# Shaping an antibody against Group IID secretory phospholipase A2

An arginine sits in a surface loop of human Group IID secretory phospholipase A2, with other basic residues just before it and three aromatic residues just after. In the starting model, an antibody Fv meets it with a glutamate from each chain.

Target sequence: GILNLNKMVKQVTGKMPILSYWPYGCHCGLGGRGQPKDATDWCCQTHDCCYDHLKTQGCSIYKDYYRYNFSQGNIHCSDKGSWCEQQLCACDKEVAFCLKRNLDTYQKRLRFYWRPHCRGQTPGC

Starting Fv: VH: QVQLQQSGPRLVRPSQTLSLTCAISGDSISSLYPEWSWIRQSPSRGLEWLGRTIYFGGWYNDYAVSVKSRITVNPDTSRNQFTLQLNSVTPEDTALYYCARPASDENNERRLYWGQGTLVTVSS VL: QSALTQPASVSGSPGQSITISCTGTSSDVEISDVASWYQQHPDKAPKVLLYDVSKRASGVSSRFSGSKSGNTASLTISGLQAEDQADYHCSSEDDDLRLVFGGGTKLTVL

Folding the sequences together gives this model.
């Protein structure tokens, strides 16, 4: 669920996603369209695609709760949950590490980006 | 256009709670990606960010270390306003208090929308 | 003590140019790509002049310009006018995206 994602991203990146990522660019937060603005925004576009796939498979991505362990900088998703829980954990793990890998190019000026300026071809999944 | 209108008492006794209200017009307090802040200004410390509340599926608070043991920022969606409560005030809390909202406009101009300011004096 | 360092005062004559500096005080409080400048007249709220280091807000005269070099942002006012007499504040964001401010600079036009 949303609480899982927020906790995992904070653990991996050291940043609170509601502050750093939810208002960021064209694809972070709810939905998205247009060309992603930078590598951080691409992480979010890929995560949106991951969630869209799980929705088509019948998963409740905002409500499903998964378990994982964070130790020594790594995320270990539990194999005891449902298929949806395991895949949701995998989606969130991928975005968390993608965001971490791209912290050095994070642009503060893309916070509160005005979404109607998101233009260009929306990438496919 | 977002407008911020402040209200609240201008005199507070030491050890009491300072309470100010910021009413919002031209936007909803629960708009997607809203951040609502309090800033104060005094001759001794200049402009000082105090804290914020942020709406995204719920309310999250973030406070300056210097005041975090005494401060609460409370949103009120039914009245489209947010409040500052600062407990256990001393004369060092005498300042001009502003509510503020960071945002980008339709031209991607990053700006801070300010309320009109409320001078609060803490004294016996 | 302010998170960003500004001179306490500067002065200039009408028609001259002046520059106000703003320098980060530590590695956690550095001048960033969202550095901003505000003008404040007595009894008024601060008004944004520049955002993102050098971009002028709508309606702001081209006499105001901004730049950044390393950990220092600069506001330059050319062609000083009497109405430029005000307090000037710089701001940036720290690593947690919290607003940080300089101590302010009082500009006197003589």
């Amino acid at each position: 669920g949303i609480l899982n994602l927020n906790k995992m991203v904070k653990q991996v990146t050291g940043k609170m996603p509601i502050l750093s990522y939810w208002p960021y660019g064209c694809h972070c937060g709810l939905g998205g369209r247009g060309q992603p603005k930078d590598a951080t925004d691409w992480c979010c576009q890929t995560h949106d695609c991951c969630y869209d796939h799980l929705k088509t498979q019948g998963c409740s991505i905002y409500k499903d709760y998964y378990r994982y362990n964070f130790s020594q900088g790594n995320i270990h998703c539990s194999d005891k949950g449902s298929w949806c829980e395991q895949q949701l954990c995998a989606c969130d793990k991928e975005v968390a590490f993608c965001l971490k890998r791209n912290l050095d190019t994070y642009q503060k000026r893309l916070r509160f980006y005005w979404r109607p300026h998101c233009r260009g071809q929306t990438p496919g999944c | 256009q977002v407008q911020l209108q402040q209200s609240g008492p201008r005199l507070v006794r030491p050890s009491q709670t300072l309470s100010l209200t910021c009413a919002i017009s031209g936007d909803s307090i629960s708009s997607l990606y809203p951040e609502w802040s309090w800033i104060r200004q005094s001759p001794s410390r200049g402009l000082e960010w105090l804290g914020r509340t942020i709406y995204f599926g719920g309310w999250y608070n973030d406070y300056a270390v210097s005041v975090k043991s005494r401060i609460t920022v409370n949103p009120d969606t039914s009245r489209n306003q947010f409040t500052l409560q600062l407990n256990s005030v001393t004369p060092e809390d005498t300042a001009l208090y502003y509510c503020a909202r960071p945002a980008s406009d339709e031209n991607n101009e990053r700006r801070l929308y300010w309320g009109q300011g409320t001078l609060v004096t803490v004294s016996s | 003590q302010s998170a960003l360092t500004q001179p306490a005062s500067v002065s200039g004559s009408p028609g001259q140019s002046i520059t106000i500096s703003c320098t980060g005080t530590s590695s956690d409080v550095e001048i960033s790509d969202v550095a901003s400048w505000y003008q404040q007249h007595p009894d008024k709220a601060p008004k944004v002049l520049l955002y993102d280091v050098s971009k002028r807000a709508s309606g702001v005269s081209s006499r105001f310009s901004g730049s950044k070099s390393g950990n220092t942002a600069s506001l330059t006012i050319s062609g000083l006018q009497a109405e430029d007499q005000a307090d000037y504040h710089c701001s940036s964001e720290d690593d947690d995206l919290r607003l940080v401010f300089g101590g302010g600079t009082k500009l006197t036009v003589l």

All structures and binding outcomes here are computational predictions, and none has been measured. Antibody residues are marked VH or VL and numbered sequentially along each chain; unmarked residues belong to the target. Each design is built on and compared with the working design, the best so far.

## 1. VH N108D/VL L97D

VH N108D/VL L97D is expected to leave affinity about the same. VL Asp97 trades leucine's packing on Leu19 for salt bridges to Lys108 and Arg111 and a hydrogen bond to Ser20. VH Asp108 keeps its bond to His117 but releases Tyr113 and Trp114, so gains and losses may cancel. The starting Fv stays.

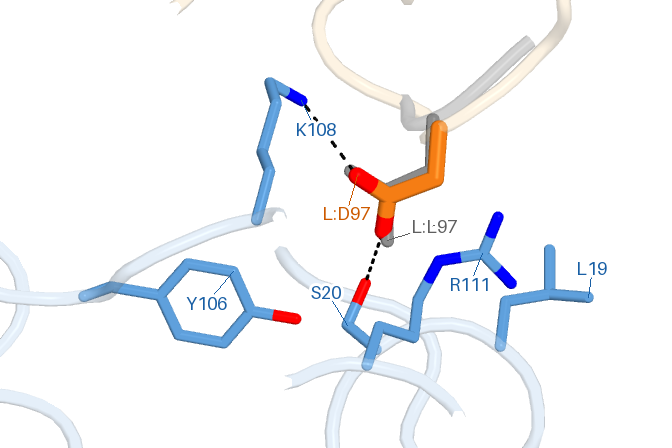
VL L97D near Leu19, Lys108 and Arg111, with the old side chain gray, the new one orange and target residues blue. Dashes in these pictures mark polar contacts in a single prediction; some don't hold up in repeat predictions, and the text doesn't count them.

## 2. VH P102L

With VH P102L, the antibody is predicted to bind better. The CDR-H3 proline only grazes Phe112, whereas leucine packs against it, and VH Arg110 joins in. Covering this hydrophobic ring plausibly outweighs the backbone hydrogen bonds that VH Tyr33 loses. This becomes the working design.

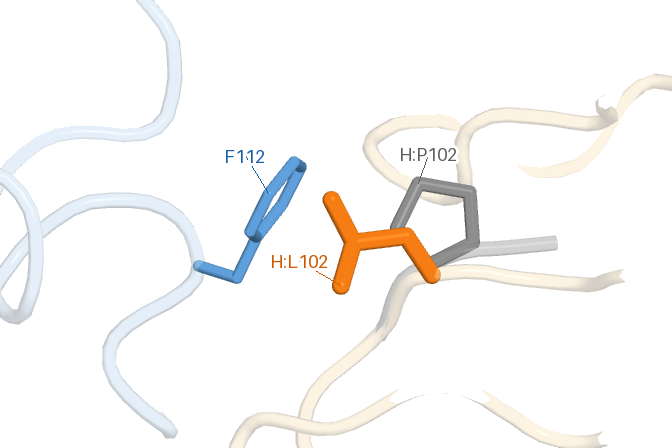
VH P102L beside Phe112.

## 3. VH Y33R/VL S32D

Predicted binding holds steady with VH Y33R/VL S32D. In CDR-H1, VH Arg33 hydrogen-bonds to the backbones of Pro23 and Tyr113, while VL Asp32 forms a salt bridge with Lys108. Repulsion from Arg115 and hydrogen bonds lost elsewhere may offset these gains. Neither change is kept.

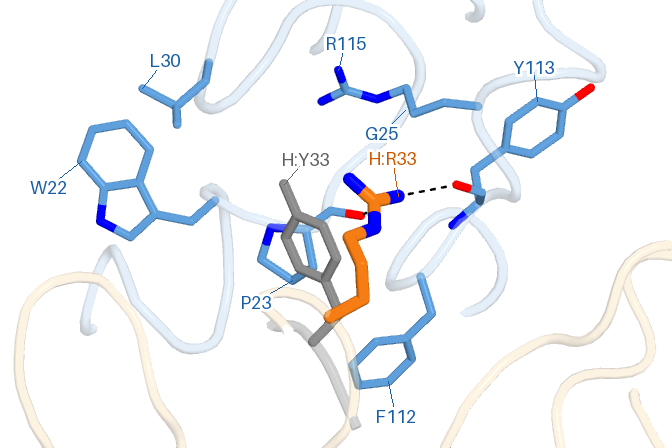
VH Y33R among Pro23, Phe112, Tyr113 and Arg115.

## 4. VH S104A/VH D105N/VL L97D

VH S104A/VH D105N/VL L97D is expected to reduce affinity. Alanine lacks the hydroxyl that ties VH Ser104 to the Phe112 backbone, and VH Glu35 and VH Leu102 also leave that residue. VL Asp97 again makes its salt bridges, apparently without compensating.

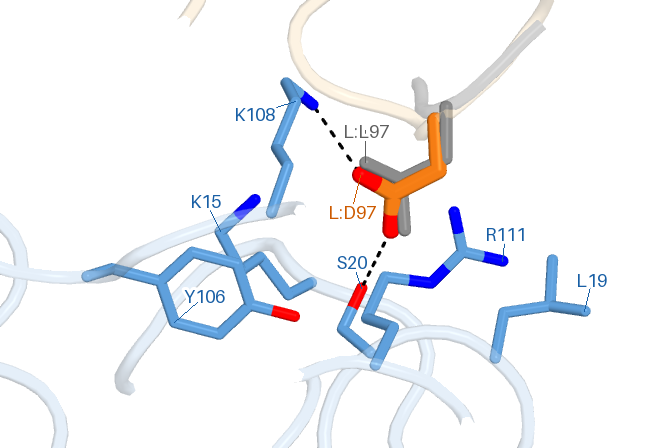
VL L97D near Ser20, Lys108 and Arg111.

## 5. VL L97Q

On its own, VL L97Q is expected to reduce affinity sharply. Glutamine in CDR-L3 still lies against Lys108 and Arg111 but gives up Leu19 and Ser20, and VH packing on Ile18 and Phe112 thins. This spot seems to prefer a nonpolar side chain.

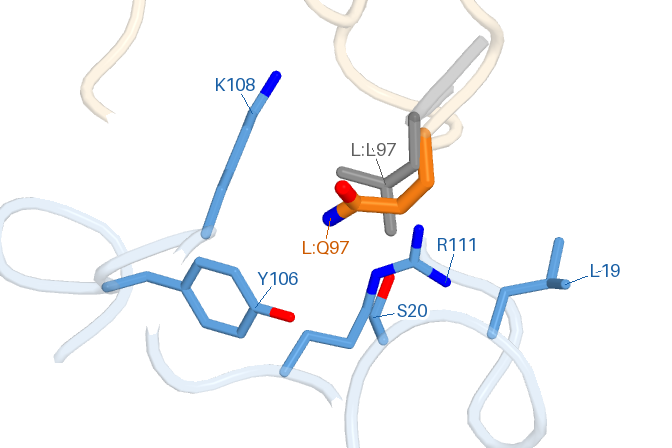
VL L97Q with Leu19, Ser20, Lys108 and Arg111.

## 6. VH Y33R/VL L97D

The VH Y33R/VL L97D design is predicted to bind worse. VH Arg33 bonds to the Pro23 backbone but sits near positive Arg115, and VL Asp97 exchanges Leu19 packing for salt bridges. CDR-H3 loses contacts with Phe112 and Trp114, which may cost more than the polar gains return.

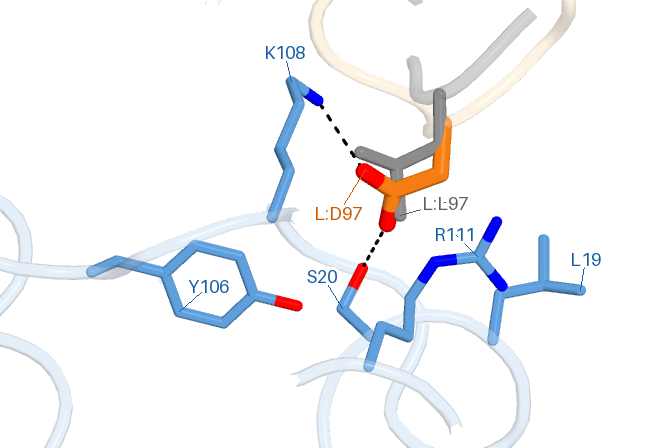
VL L97D alongside Leu19, Ser20, Lys108 and Arg111.

## 7. VH E35W/VL V34K

VH E35W/VL V34K is expected to reduce affinity greatly. No reliable pose emerges, leaving only the old contacts as clues. Tryptophan cannot reproduce the salt bridge from VH Glu35 to Arg111, and lysine brings positive charge where VL Val34 touches Lys108 and Arg109. Either could be responsible.

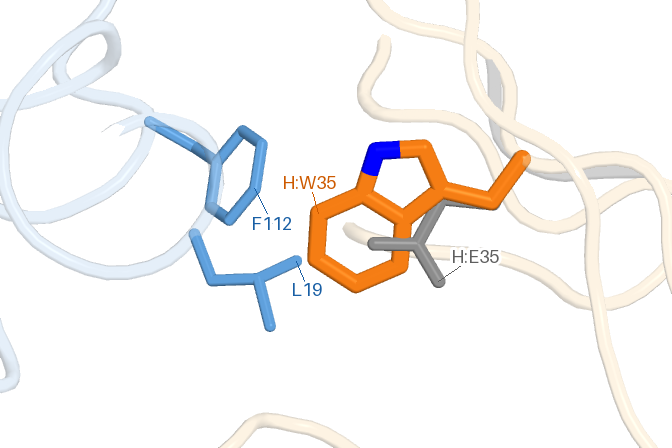
VH E35W near Leu19 and Phe112, with the old binder laid onto the new pose.

## 8. VH N108D/VL A35V

VH N108D/VL A35V makes little predicted difference and is not retained. VH Asp108 gives up asparagine's hydrogen bonds to Trp114 and His117, while VH Ser104 picks up packing on Trp114. Neither residue at VL 35 holds a steady target contact. The asparagine's bonds appear dispensable.

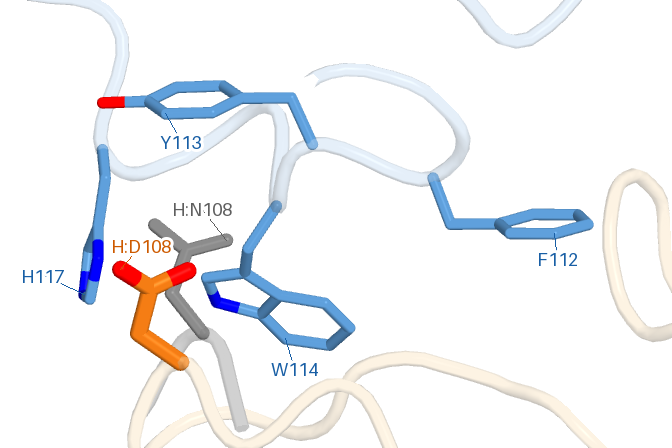
VH N108D beside Tyr113, Trp114 and His117.

## 9. VH P34I/VH N108G/VL S32D

With VH P34I/VH N108G/VL S32D, the Fv is predicted to bind far worse. VH Ile34 loses proline's faint touch on Phe112, and glycine removes the asparagine's bonds. Although VL Asp32 pairs with Lys108, the pose shifts and breaks the VH Glu35 bridge to Arg111, a likely contributor.

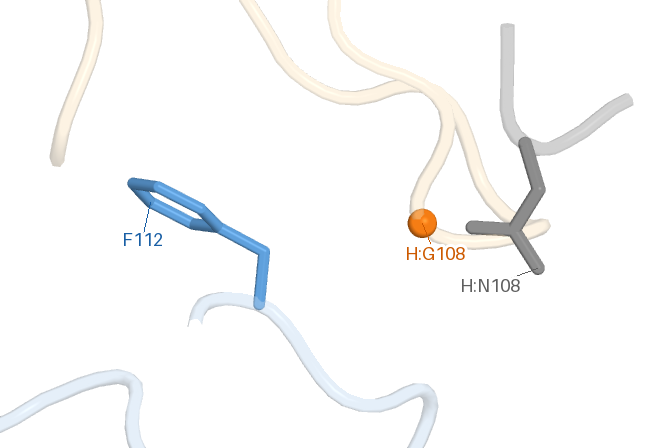
VH N108G near Phe112, with the old binder overlaid on the new pose.

## 10. VH Y33K/VH E106P/VL S32D

VH Y33K/VH E106P/VL S32D is expected to reduce affinity. VH Lys33 bonds to the Pro23 and Tyr113 backbones, VH Pro106 preserves glutamate's contacts, and VL Asp32 bridges to Lys108. The cost may lie in lysine's closeness to Arg115, or in contacts lost elsewhere with Leu19, Trp114 and His117.

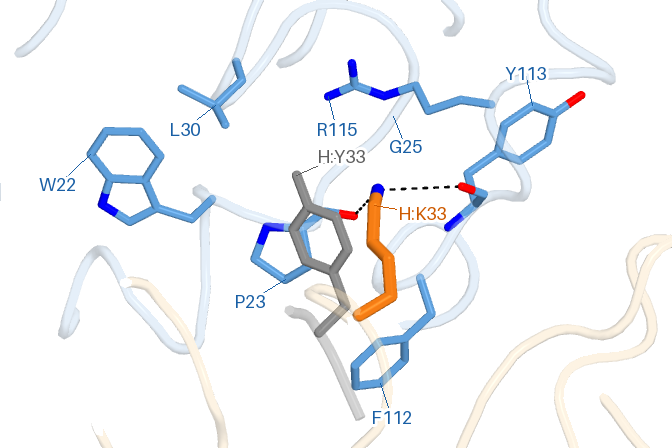
VH Y33K among Pro23, Tyr113 and Arg115.

## 11. VH Y33R/P34H/Y60F

Together, VH Y33R/P34H/Y60F are expected to enhance affinity. VH Arg33 now bonds to the backbone at Gly25 as well as Pro23 and Tyr113. In CDR-H2, the less polar VH Phe60 extends its packing from Ile18 to Met16 and Leu19. VH His34, like proline, only brushes Phe112. The contributions cannot be separated, and all three changes enter the working design.

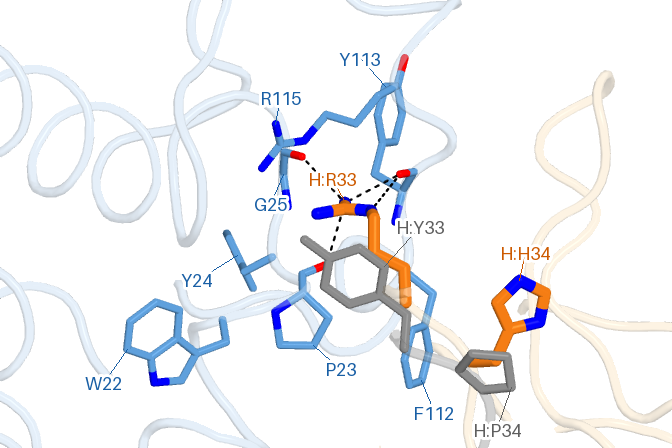
VH Y33R/P34H with Pro23, Gly25, Phe112 and Tyr113.

## 12. VL D33H

The VL D33H design is predicted to bind much worse. The CDR-L1 aspartate hydrogen-bonds to the backbones of Lys108 and Arg109; histidine contacts only Arg109, in a different pose. A small acidic residue probably suits this basic stretch better than a bulky, mostly neutral ring.

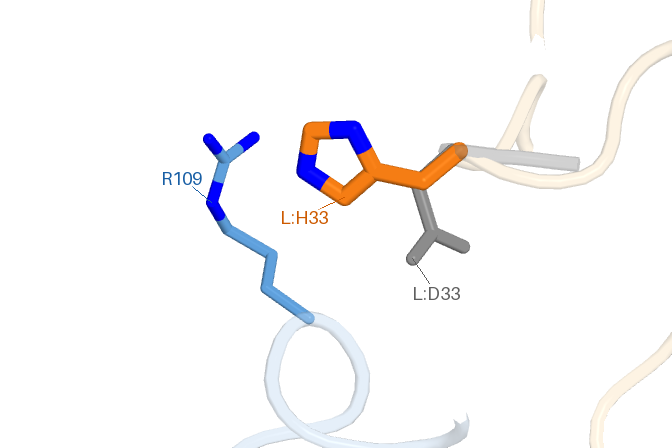
VL D33H at Arg109, with the old binder superimposed on the new pose.

## 13. VH D105N/N108G

VH D105N/N108G is expected to enhance affinity, and both changes carry forward. The contacts do not explain why: VH Asn105 skims Trp114 just as aspartate does, and VH Gly108 surrenders hydrogen bonds and packing, though VH Ser104 gains contact with Trp114. Glycine might let CDR-H3 settle with less strain.

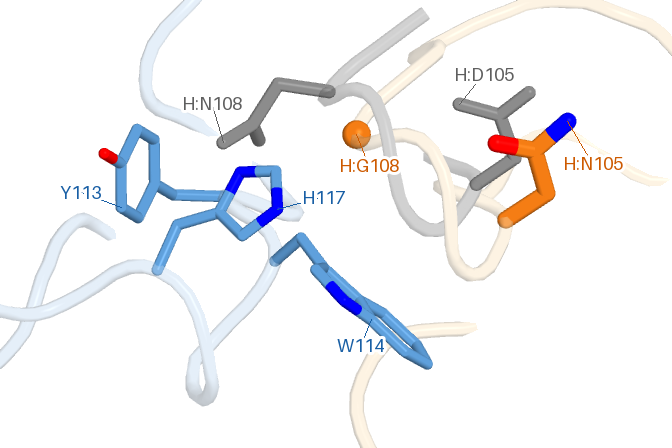
VH D105N/N108G near Tyr113, Trp114 and His117.

## 14. VH R33Y/VH G108F/VL E30G

After VH R33Y/VH G108F/VL E30G, predicted binding is far worse. The complex cannot be modelled with confidence, so the new contacts are unknown. Losing arginine's backbone bonds or crowding CDR-H3 with phenylalanine could matter; VL Glu30 has no stable target contact to lose.

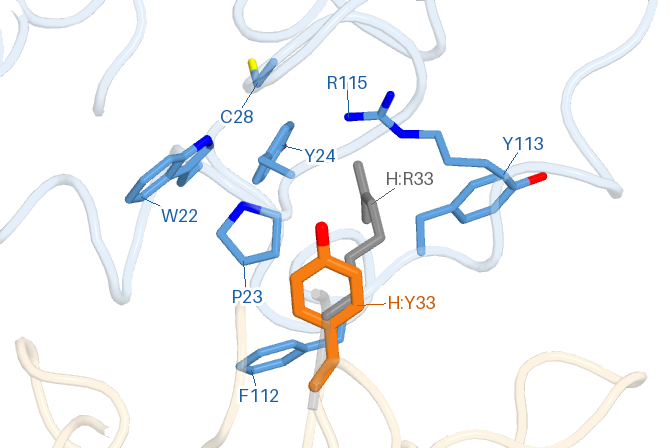
VH R33Y near Trp22, Pro23, Tyr113 and Arg115.

## 15. VH R33K/H34Y/N105D

VH R33K/H34Y/N105D is expected to reduce affinity. Lysine keeps the charge but loses the bonds to Pro23, Gly25 and Tyr113, while the other two positions remain marginal contacts. Arginine's broad, hydrogen-donating guanidinium group may matter more than its charge.

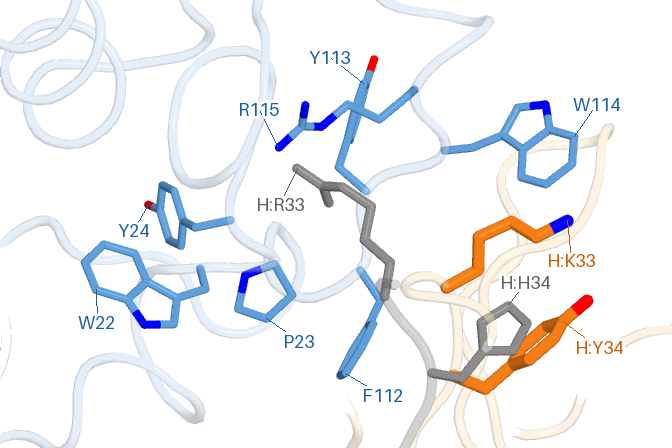
VH R33K/H34Y around Pro23, Phe112 and Trp114.

## 16. VH L32Y/R52I

An Fv carrying VH L32Y/R52I is predicted to bind worse. VH Tyr32 gains packing on Leu30, and VH Ile52 removes a like charge near Arg111 but scarcely reaches Leu19. VH Arg33 and VL Asp33 also lose backbone bonds, so relieving apparent repulsion may disturb useful neighbours.

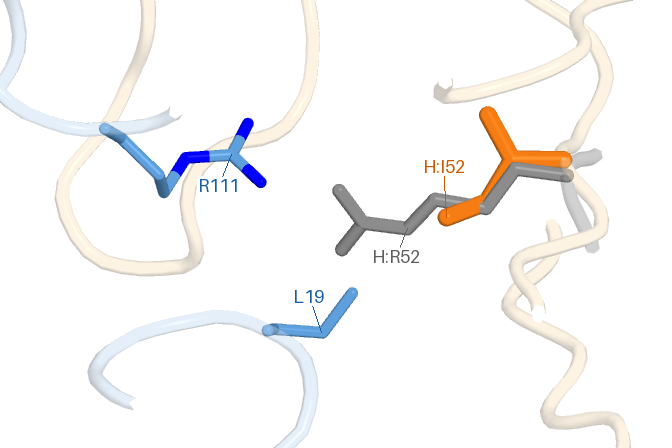
VH R52I with Leu19 and Arg111.

## 17. VH R33Y/F60Y

The double reversion VH R33Y/F60Y is expected to reduce affinity substantially. VH Tyr60 retains packing on Met16, Ile18 and Leu19, whereas VH Tyr33 replaces arginine's network with a bond to the Ile18 backbone. That points toward VH 33, without isolating it.

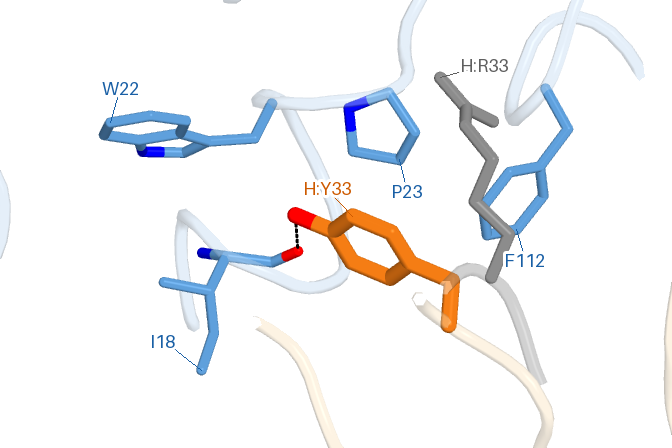
VH R33Y near Ile18, Pro23 and Phe112, with the old binder laid onto the new pose.

## 18. VH E35L

VH E35L brings a large drop in predicted affinity. Leucine loses both the Arg111 salt bridge and the Phe112 packing, and VH Arg33 loses its bonds to Pro23 and Tyr113. The glutamate probably anchors CDR-H1 as well as matching the target's charge.

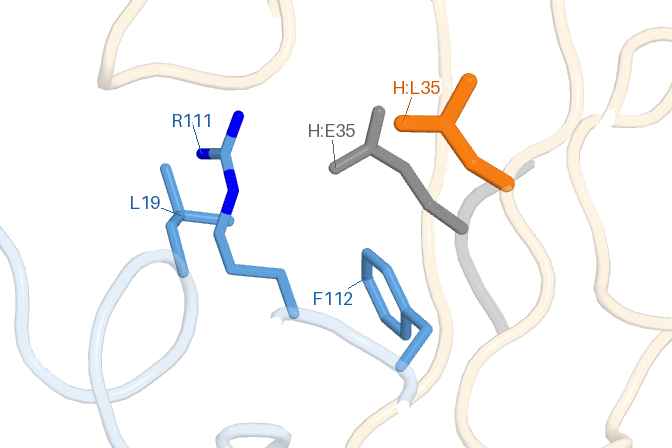
VH E35L near Leu19, Arg111 and Phe112.

## What this target wants

The best design overall is design 13, which carries VH Y33R/P34H/Y60F/P102L/D105N/N108G with VL unchanged. Its interface is confidently modelled, and it is predicted to bind far better than the start.

Final Fv: VH: QVQLQQSGPRLVRPSQTLSLTCAISGDSISSLRHEWSWIRQSPSRGLEWLGRTIYFGGWFNDYAVSVKSRITVNPDTSRNQFTLQLNSVTPEDTALYYCARLASNENGERRLYWGQGTLVTVSS VL: QSALTQPASVSGSPGQSITISCTGTSSDVEISDVASWYQQHPDKAPKVLLYDVSKRASGVSSRFSGSKSGNTASLTISGLQAEDQADYHCSSEDDDLRLVFGGGTKLTVL

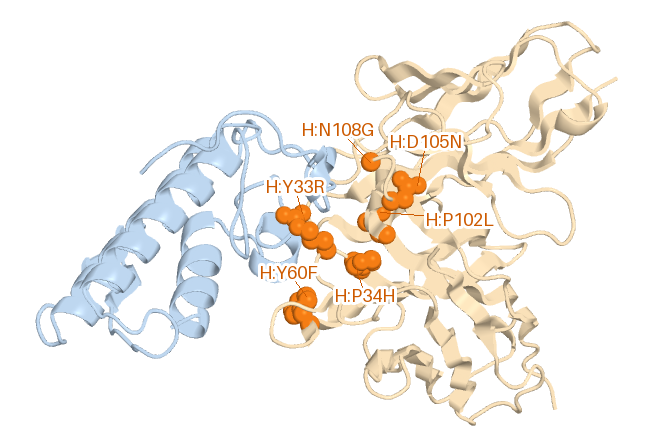
The final complex, with the target pale blue, the binder pale orange and the changed side chains as orange spheres.

The predictions favor acidic residues at particular places along the basic stretch: VH Glu35 and VL Glu93 at Arg111, and VL Asp33 at the backbone of Lys108 and Arg109. They also favor nonpolar packing, with VH Leu102 on Phe112, VH Phe60 across Met16, Ile18 and Leu19, and VL Leu97 against Ser20, Lys108 and Arg111. Arginine at VH 33 supplies backbone hydrogen bonds and glycine is accommodated at VH 108, though each improves predicted binding only as part of a particular combination.

The predictions argue against replacing VH Glu35 or VL Asp33, or making VL Leu97 polar. Extra salt bridges are not enough either: no design with aspartate at VL 32 or VL 97 is predicted to bind better.